# Reading a Binder Interface on a Response Regulator, One Replacement at a Time

The target is a response regulator from an unclassified Hymenobacter species, and the chain shown may be one domain of it. Proteins of this family typically relay a signal when a conserved aspartate is phosphorylated.

Target sequence: MKILIVEDDELKREQIALFLNNSISNPIVDFAKSMNSGIRAIMDKKFDLVILDMSMPTFDVDIDENGGNPQYYGGSEILYEMERISIDTPVIIVTQFDKFGEKNNELTLSELDHQLKEDGLSNYKGAVYYNNALDDWKDNLTKMLNEISNA

Starting binder, 94 residues: QSLRELAREAERLYQRLRRAWRRRLRRFRPARRRPPDELSPEQREEIERLAENGEGDDWIADPDELDDLAPLDSALSTLRQVMDFLEDELRAAQ

The predicted pose of the binder on its target:
């Protein structure tokens, strides 16, 4: 099973990869750390599953002069680009944020999940809230992986 | 540097075009996956079948409405090529 993890946080990437190695027999895990390199990887290679963070930079190289990492919702951009170019690889979002969007138009994770499903993104399988101090995300991700396997 | 500024402008444009594309996605879901000349035989047959039966007419995308997506789809495809180029140039400049 070949899996792409699109995540710019090294610790989170490692924790998800460790979980996959313990939960799936002989997984092949590739990484991308930006929206653009994630889309390129999806277009260049065939994956069986894509795991996305919502918040990531647009490019692998920092393009912001002011310091700090702006919060971009690059994970949803990857989903919509996959829809536009007709790539239907299963996608799971794993994110540590539960608020998304602009100050006056914030969505909860549940509302974002609903919106993505309402938009007819049939390859979108769901979202998992990640907290590195808790193991709840492992149980939730296990449930989604089982659902994909039984589909 | 000017390369990073071009990348920031490409990012801003991509976000604007994606928002516009998503708004149209929500109006014309069944027919908006491809430019109109790239509709699958199954998509064309389903549209024709619904039109002939009268059921679900409010679900059938107007062929002219399908053409409304093509300029935005073309722009996003071109911008993806530009962003790929900028990524490669940014990486080479490190």
């Amino acid at each position: 099973m070949k899996i792409l993890i699109v995540e710019d946080d090294e610790l989170k990437r490692e924790q998800i990869a460790l979980f996959l190695n313990n939960s799936i027999s002989n997984p092949i895990v590739d990484f991308a750390k930006s929206m653009n390199s994630g889309i390129r990887a999806i277009m260049d290679k065939k994956f069986d599953l894509v795991i996305l963070d919502m918040s990531m930079p647009t490019f692998d190289v920092d393009i912001d002069e002011n310091g700090g990492n702006p919060q971009y919702y690059g994970g949803s951009e990857i989903l919509y680009e996959m829809e536009r170019i007709s790539i239907d690889t299963p996608v799971i979002i794993v994110t540590q944020f539960d608020k998304f969007g602009e100050k006056n138009n914030e969505l909860t994770l549940s509302e974002l999940d609903h919106q993505l499903k309402e938009d007819g993104l049939s390859n979108y399988k769901g979202a998992v809230y990640y907290n590195n101090a808790l193991d709840d995300w492992k149980d939730n991700l296990t449930k989604m992986l089982n659902e994909i396997s039984n589909a | 540097q000017s390369l990073r500024e071009l990348a920031r402008e490409a990012e801003r444009l991509y976000q604007r075009l994606r928002r516009a594309w998503r708004r149209r996605l929500r109006r014309f879901r069944p027919a908006r996956r491809r430019p109109p000349d790239e509709l699958s035989p199954e998509q064309r047959e389903e549209i024709e079948r619904l039109a002939e039966n009268g059921e679900g007419d409010d679900w059938i995308a107007d062929p002219d409405e399908l053409d409304d997506l093509a300029p935005l789809d073309s722009a996003l495809s071109t911008l993806r090529q530009v962003m790929d180029f900028l990524e490669d140039e940014l990486r080479a400049a490190q």

Nothing here was measured in a laboratory: the structures are computed, and each effect is called from how a structure prediction model scores the interface.

The site on the target mixes greasy and charged surface. A loop carries F59, V61 and I63, with the acids D60 and D62 between them. Helical residues supply M35, N36, I39 and Y80, the acids E77, E81 and E83, and the bases R40 and R84. D119 lies at one edge.

The binder meets this surface with two helices. From helix 1, R4 and R8 hydrogen-bond to the loop's backbone, A7 packs on F59 and I63, and Y14, R18, W21 and R26 continue along the target's helical face. From helix 3, D73, L76 and S77 meet R84, R80 reaches N36, and M83, E87 and L90 cover F59.

Each variant below is compared with the parent sequence, meaning the best design so far. A replacement is carried forward only if its variant is predicted to beat that parent.

## 1. R80->E

First we look at R80->E, in helix 3. The predicted call: it reduces binding.

In the parent sequence, R80 hydrogen-bonds to the target's N36 and packs on I39 and E81. The glutamate gives up all three contacts. It forms a salt bridge with R84, but it also sits near E81, another acid. A likely reason for the loss is that a negative side chain is poorly matched to E81, and the new salt bridge does not make up for it. R80 stays.

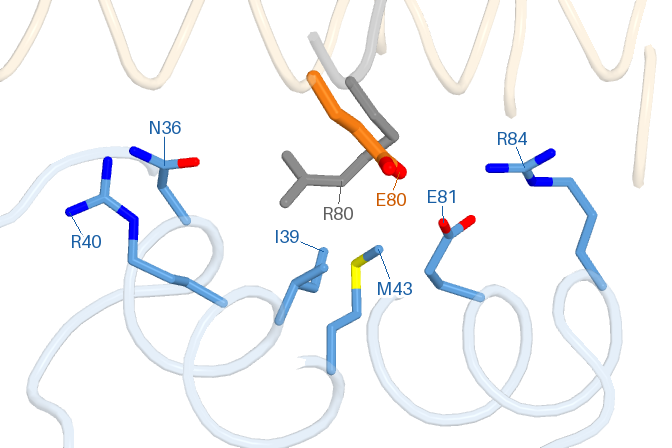
Close-up of R80->E with the target's N36, I39, R40, M43, E81 and R84; the old side chain is gray, the new one orange and the target's residues blue. Only one of the repeated predictions is pictured each time, with dashes for its possible hydrogen bonds; the description keeps to bonds found in a majority of the models.

## 2. D73->S

The effect of D73->S on binding, judged against the parent sequence, is predicted to be a large reduction.

D73, in helix 3, forms a salt bridge with the target's R84 and packs on it, while its backbone hydrogen-bonds to the same residue. With serine here, the model no longer places the binder with confidence, so there are no new contacts to read. Serine is small and uncharged, so it cannot pair with R84 as an acid does, which probably accounts for at least part of the drop. D73 stays.

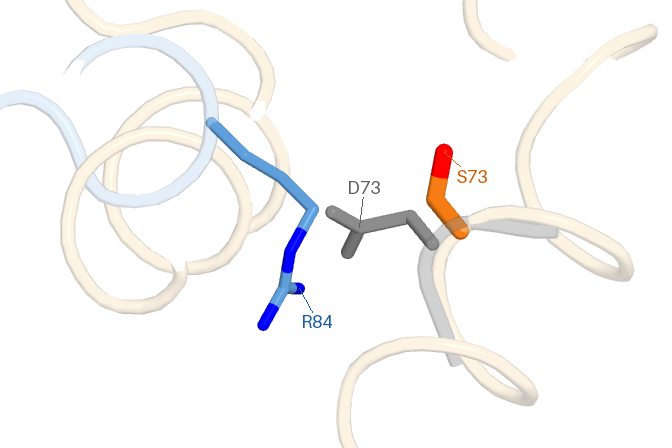
Close-up of D73->S with the target's R84, the variant laid onto the earlier design's pose.

## 3. L76->A

The L76->A variant is predicted to lose affinity, and by a wide margin.

L76 sits one helical turn or so beyond D73 and packs on the target's R84. Alanine removes most of that side chain, and again the model offers no trustworthy placement. Less surface against R84 is a plausible contributor, but a single packing contact does not explain so large an effect. L76 stays.

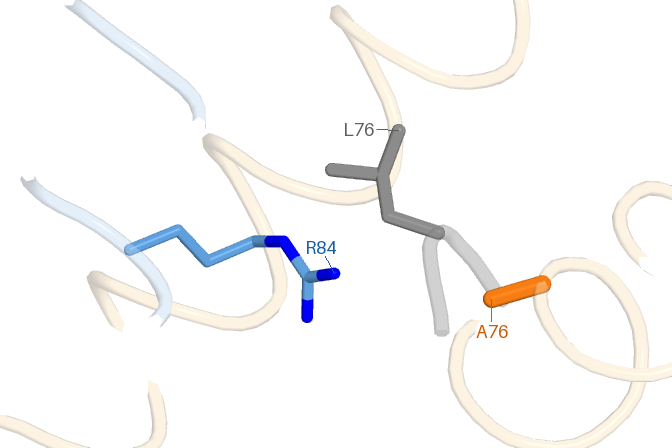
Close-up of L76->A with the target's R84, the variant laid onto the earlier design's pose.

## 4. R4->L + A7->Y + R18->N

Against the parent sequence, R4->L + A7->Y + R18->N is predicted to leave a much poorer binder.

All three positions lie in helix 1. R4 hydrogen-bonds to the backbone of the target's D62 and packs on I63; leucine holds no steady contact. A7 packs on F59 and I63; tyrosine keeps only F59. R18 packs on E77, Y80 and E81 and forms salt bridges with both acids, though it also sits near the like-charged R84; asparagine keeps only packing on E77.

Nearby, R8 loses its hydrogen bond to the backbone of I63 and its packing there, and W21 no longer packs on E83. R26 gains a hydrogen bond to Y80. The broad loss of contacts around I63 and the acids fits the result, but the three replacements cannot be separated. None is kept.

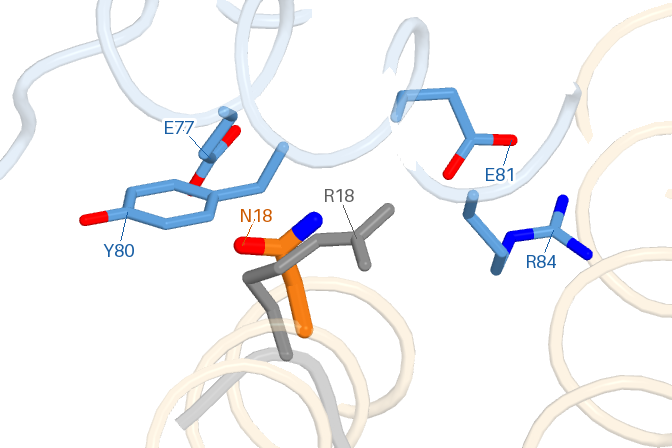
Close-up of R18->N with the target's E77, Y80, E81 and R84.

## 5. R80->Y

The R80->Y variant is set against the parent sequence, and its predicted binding is inferior.

Tyrosine is far from idle here. It packs on the target's N36, I39 and M43 and hydrogen-bonds to the backbone of R40. What goes is arginine's hydrogen bond to N36 and its packing on E81, and the neighboring D84 stops packing on R40. One inference is that an uncharged ring serves less well than a positive side chain beside E81. R80 stays.

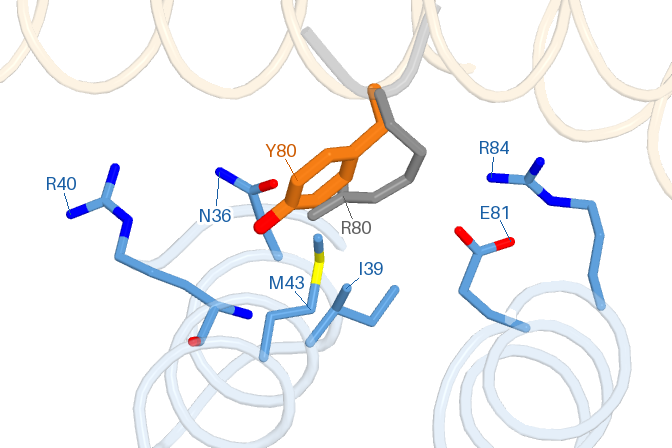
Close-up of R80->Y with the target's N36, I39, R40, M43, E81 and R84.

## 6. R18->M

Summary for R18->M: a predicted improvement.

Methionine gives up arginine's salt bridges with the target's E77 and E81, and its packing on E77, but still packs on Y80 and E81. Around it, Y14 gains a hydrogen bond to E81, R80 gains a salt bridge with E81, and E87 now packs on N36. Perhaps an uncharged, flexible side chain suits Y80 while leaving E81 to these other partners. It also removes a positive charge from the neighborhood of R84. M18 is carried forward into the new parent sequence.

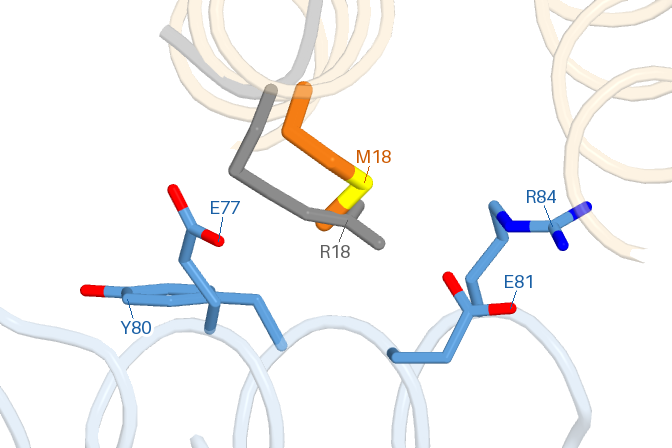
Close-up of R18->M with the target's E77, Y80, E81 and R84.

## 7. E52->R

Next comes E52->R, in helix 2. The predicted call: it does nothing to binding.

Neither the glutamate nor the arginine makes a steady contact with the target. Even a full reversal of charge can matter little where the side chain is away from the interface, which is the simplest reading here. E52 stays for now.

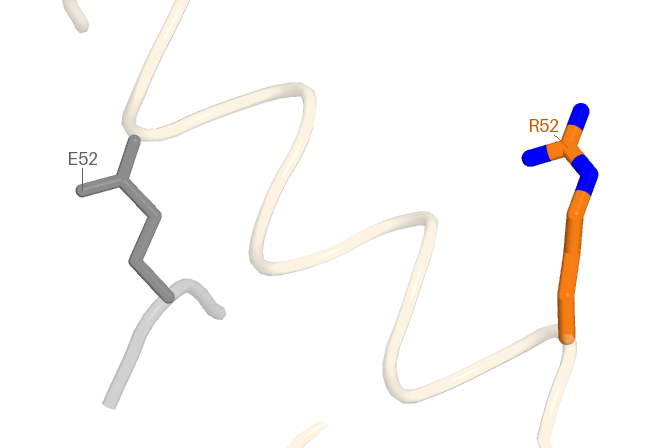
Close-up of E52->R, the old binder laid onto the new pose, with no target residue close enough to be drawn.

## 8. E87->V

The effect of E87->V on binding, judged against the parent sequence, is predicted to be a large reduction.

E87, in helix 3, hydrogen-bonds to the target's N36, forms a salt bridge with R40, and packs on N36, S37 and F59, despite lying near the acidic D60. Valine keeps only the packing on F59. Elsewhere, R80 loses its hydrogen bond to N36, L90 its packing on I63 and Q94 its packing on V61, while E11 gains packing on F59. Valine cannot hydrogen-bond or carry charge through its side chain, so it probably leaves N36 and R40 unsatisfied. E87 stays.

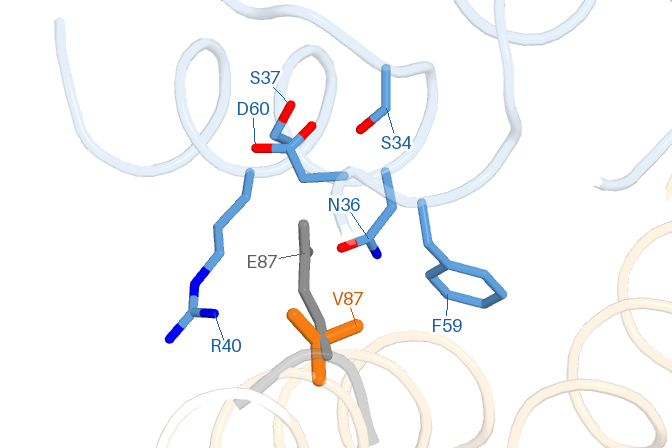
Close-up of E87->V with the target's S34, N36, S37, R40, F59 and D60.

## 9. Y14->W + Q15->N + R26->S

The Y14->W + Q15->N + R26->S variant is predicted to keep its affinity.

In helix 1, Y14 packs on the target's M35 and hydrogen-bonds to E81. Tryptophan packs on both and hydrogen-bonds to E77 instead. Q15 lies only loosely against T58, Y72 and E77, and asparagine has just a faint contact with Q71. R26 packs on D119 and forms a salt bridge with it; serine, short and neutral, does neither. R80 also loses its salt bridge with E81, and E87 its packing on N36.

Gains at W14 may offset these losses, but the combination cannot show that. The parent sequence is unchanged.

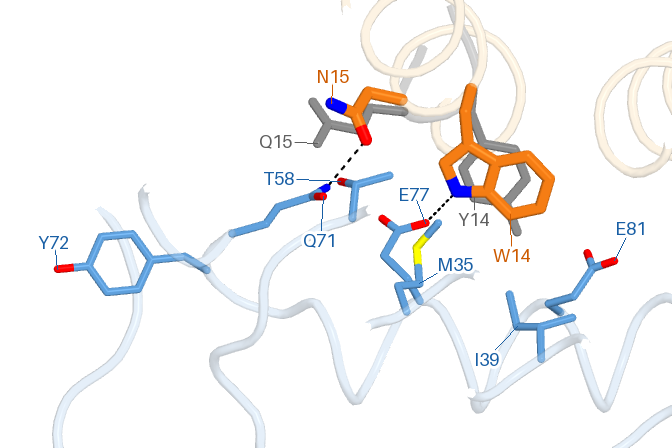
Close-up of Y14->W and Q15->N with the target's M35, I39, T58, Q71, Y72, E77 and E81.

## 10. R4->K + R26->K + R29->L

Against the parent sequence, R4->K + R26->K + R29->L is predicted to leave the binder unchanged.

K4 keeps the hydrogen bond to the backbone of the target's D62 and adds packing on I63. K26 still packs on D119 but loses the salt bridge. R29, in the loop after helix 1, hydrogen-bonds to the backbone of D119; leucine only packs there. Lysine shares arginine's positive charge, which may help explain why R4's role survives. The three arginines stay.

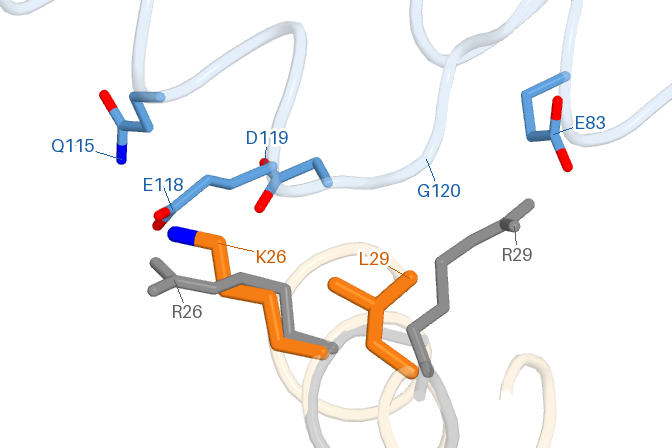
Close-up of R26->K and R29->L with the target's E83, Q115, E118, D119 and G120.

## 11. E87->L

The E87->L variant is set against the parent sequence, and its predicted binding is far inferior.

Leucine is larger than valine, yet it too retains only packing on the target's F59. The hydrogen bond to N36, the salt bridge with R40 and the packing on N36 and S37 all vanish, and L90 again leaves I63. The shared feature of the two replacements is the loss of a polar, charged side chain, so extra greasy bulk does not seem to substitute for it. E87 stays.

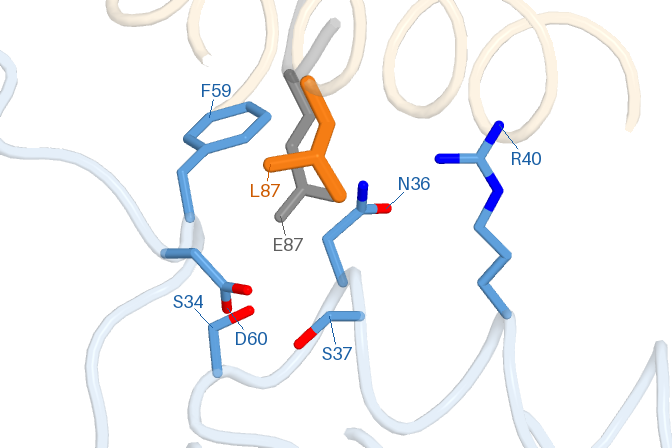
Close-up of E87->L with the target's S34, N36, S37, R40, F59 and D60.

## 12. Q15->F

Summary for Q15->F: a neutral change, as predicted.

Q15 has only loose contacts with the target. Phenylalanine packs properly on M35 and E77, but E87 loses its packing on N36 and L90 its packing on I63. The local gain and the distant losses may cancel. Q15 stays.

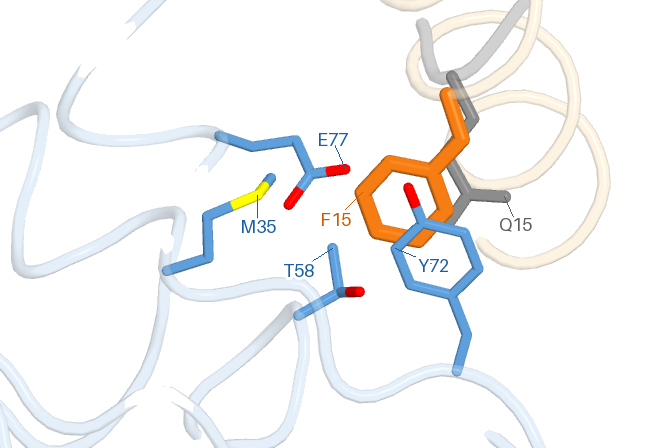
Close-up of Q15->F with the target's M35, T58, Y72 and E77.

## 13. D84->W

Now D84->W, in helix 3. The predicted call: it does nothing to binding.

D84 hydrogen-bonds to the target's N36, packs on R40 and forms a salt bridge with it. Tryptophan trades that salt bridge for broader packing, on I39, R40 and M43, and hydrogen-bonds to N36, including its backbone. The backbone of M83 also gains a hydrogen bond to N36, and E87 packs on D60. Against this, R80 stops packing on E81, E87 on N36 and L90 on I63. A large aromatic surface may compensate for the lost charge pair, but no more than that. D84 stays.

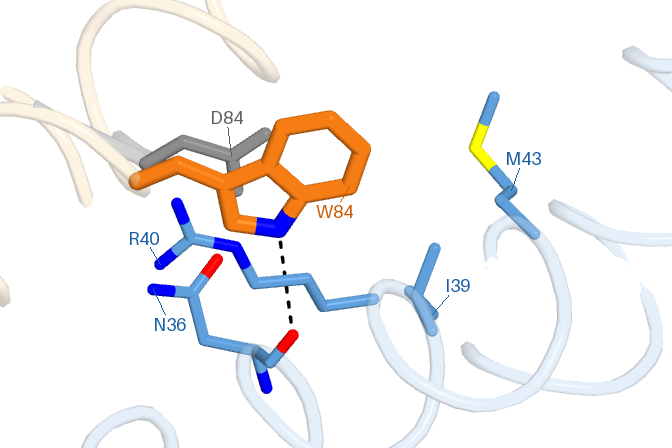
Close-up of D84->W with the target's N36, I39, R40 and M43.

## 14. S77->E + R80->I + M83->L

The effect of S77->E + R80->I + M83->L on binding, judged against the parent sequence, is predicted to be a reduction.

S77 hydrogen-bonds to the target's R84, whereas glutamate is only loosely near it. I80 still packs on I39 and E81 but loses the hydrogen bond to N36 and the salt bridge with E81, as an uncharged hydrocarbon side chain must. L83 packs on F59 just as M83 does.

Elsewhere, L86 gains packing on F59, and E87 gains packing on D60 and a hydrogen bond to the backbone of V61. E87 loses packing on N36, and D84 on R40. The losses at 77 and 80 fit the outcome, but their shares are unknown. None of the three is kept.

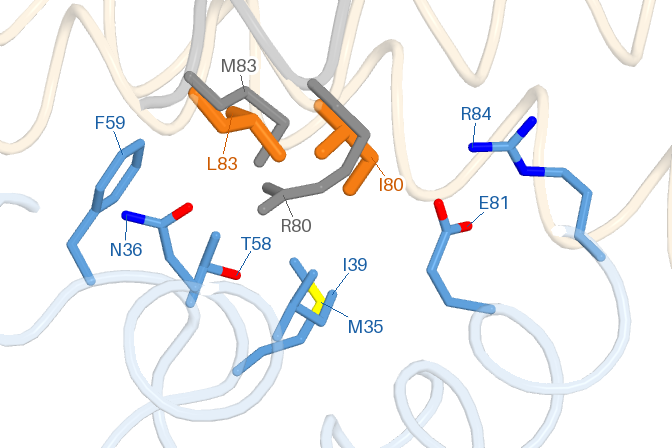
Close-up of R80->I and M83->L with the target's M35, N36, I39, T58, F59, E81 and R84.

## 15. W21->F + R26->S + R29->N

The W21->F + R26->S + R29->N variant is predicted to lose much of its affinity.

W21, in helix 1, packs on the target's Y80, E83 and R84. R26 pairs with D119, and R29 hydrogen-bonds to that residue's backbone. The model settles on no reliable pose for the variant, so its contacts cannot be compared. R26->S appeared earlier in a neutral combination, which makes it a less likely sole cause. Phenylalanine's smaller aromatic surface may matter, but no variant tests it alone. All three original residues stay.

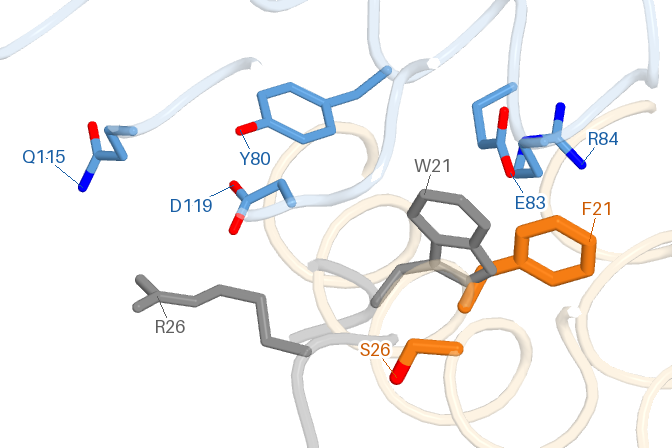
Close-up of W21->F and R26->S with the target's Y80, E83, R84, Q115 and D119, the variant laid onto the earlier design's pose.

## 16. R80->E

This replacement returns, now in a parent sequence that carries M18. Against that parent, R80->E is predicted to leave a poorer binder.

R80 now has a salt bridge with the target's E81 as well as its hydrogen bond to N36. Glutamate loses both, lies near E81 with the same charge, and pairs with R84. E87 gains packing on D60 and a hydrogen bond to the backbone of V61 but leaves N36, and L90 leaves I63. As before, the clash of like charges at E81 is a reasonable explanation. R80 stays.

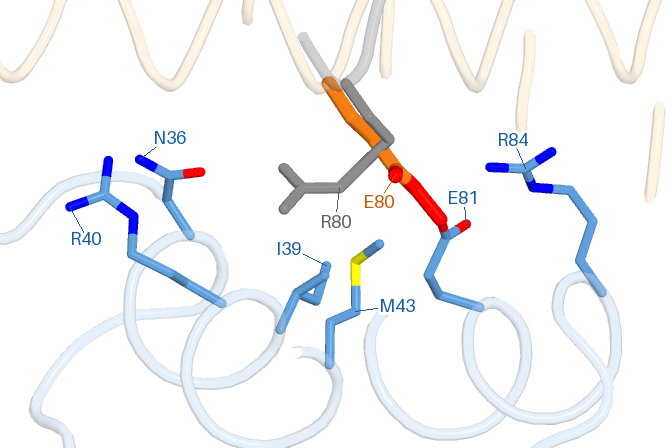
Close-up of R80->E in the M18 background with the target's N36, I39, R40, M43, E81 and R84.

## 17. Y14->W + E52->R + D84->N

The Y14->W + E52->R + D84->N variant is set against the parent sequence, and its predicted binding is superior.

W14 packs on the target's M35, I39 and E81 and hydrogen-bonds to E77, where Y14 packed on M35 alone and hydrogen-bonded to E81. N84 gives up the salt bridge with R40 but still packs on it, keeps the hydrogen bond to N36, and gains a hydrogen bond from its backbone to R40. R52 again touches nothing on the target. W21 loses its packing on Y80 and E83.

Tryptophan's larger aromatic surface is a plausible source of the gain, but W14 and N84 arrive together, so the credit remains open. All three replacements are carried forward.

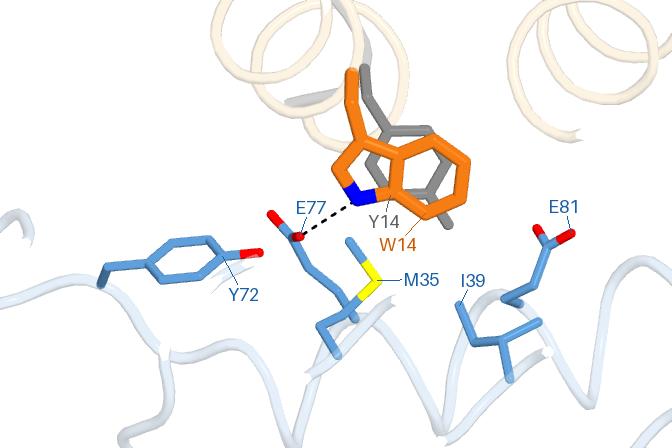
Close-up of Y14->W with the target's M35, I39, Y72, E77 and E81.

## The final design

The best design by prediction is this last variant. It differs from the starting binder by Y14->W, R18->M, E52->R and D84->N, and is predicted to bind better than it.

Final binder: QSLRELAREAERLWQRLMRAWRRRLRRFRPARRRPPDELSPEQREEIERLARNGEGDDWIADPDELDDLAPLDSALSTLRQVMNFLEDELRAAQ

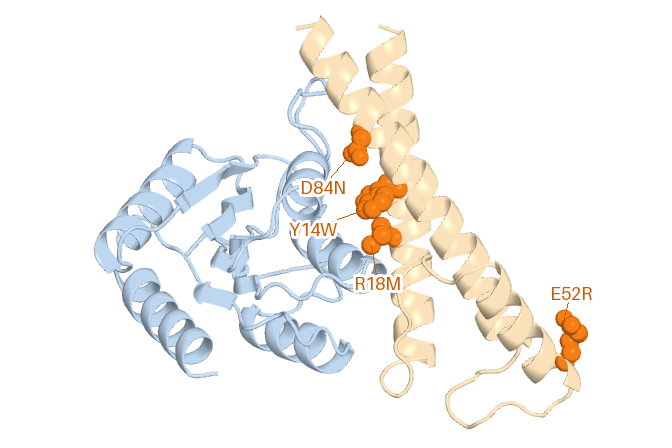
The whole final complex, target pale blue and binder pale orange, with the side chains that differ from the start as orange spheres.

## What this target wants from a binder

The predictions favor a helix 3 whose polar side chains match the target's charges. Position 87 wants a glutamate that can reach N36; valine and leucine both fail badly there, though each still packs on F59. Position 80 wants arginine, between N36 and E81. Glutamate is worse in both backgrounds, tyrosine is worse alone, and isoleucine appears in a poorer combination. Position 73 favors an acid facing R84, and position 76 a leucine rather than a small alanine. Position 84 is more forgiving: tryptophan is neutral, and asparagine belongs to an improved combination.

On helix 1, methionine at 18 is the one improvement isolated by a single replacement, so a salt bridge is not always worth more than an uncharged contact. An aromatic residue suits position 14, with tryptophan promising but unproven alone. Keeping tryptophan at 21 is prudent, since its only replacement came within a failed trio. A positive residue at 4 keeps the hydrogen bond to D62's backbone. Positions 15 and 26 tolerate change in some settings, and 52 has no visible role at the interface.

What to avoid, then, is an acid beside E81, a purely greasy side chain in place of E87, and the loss of the acid or the leucine that face R84.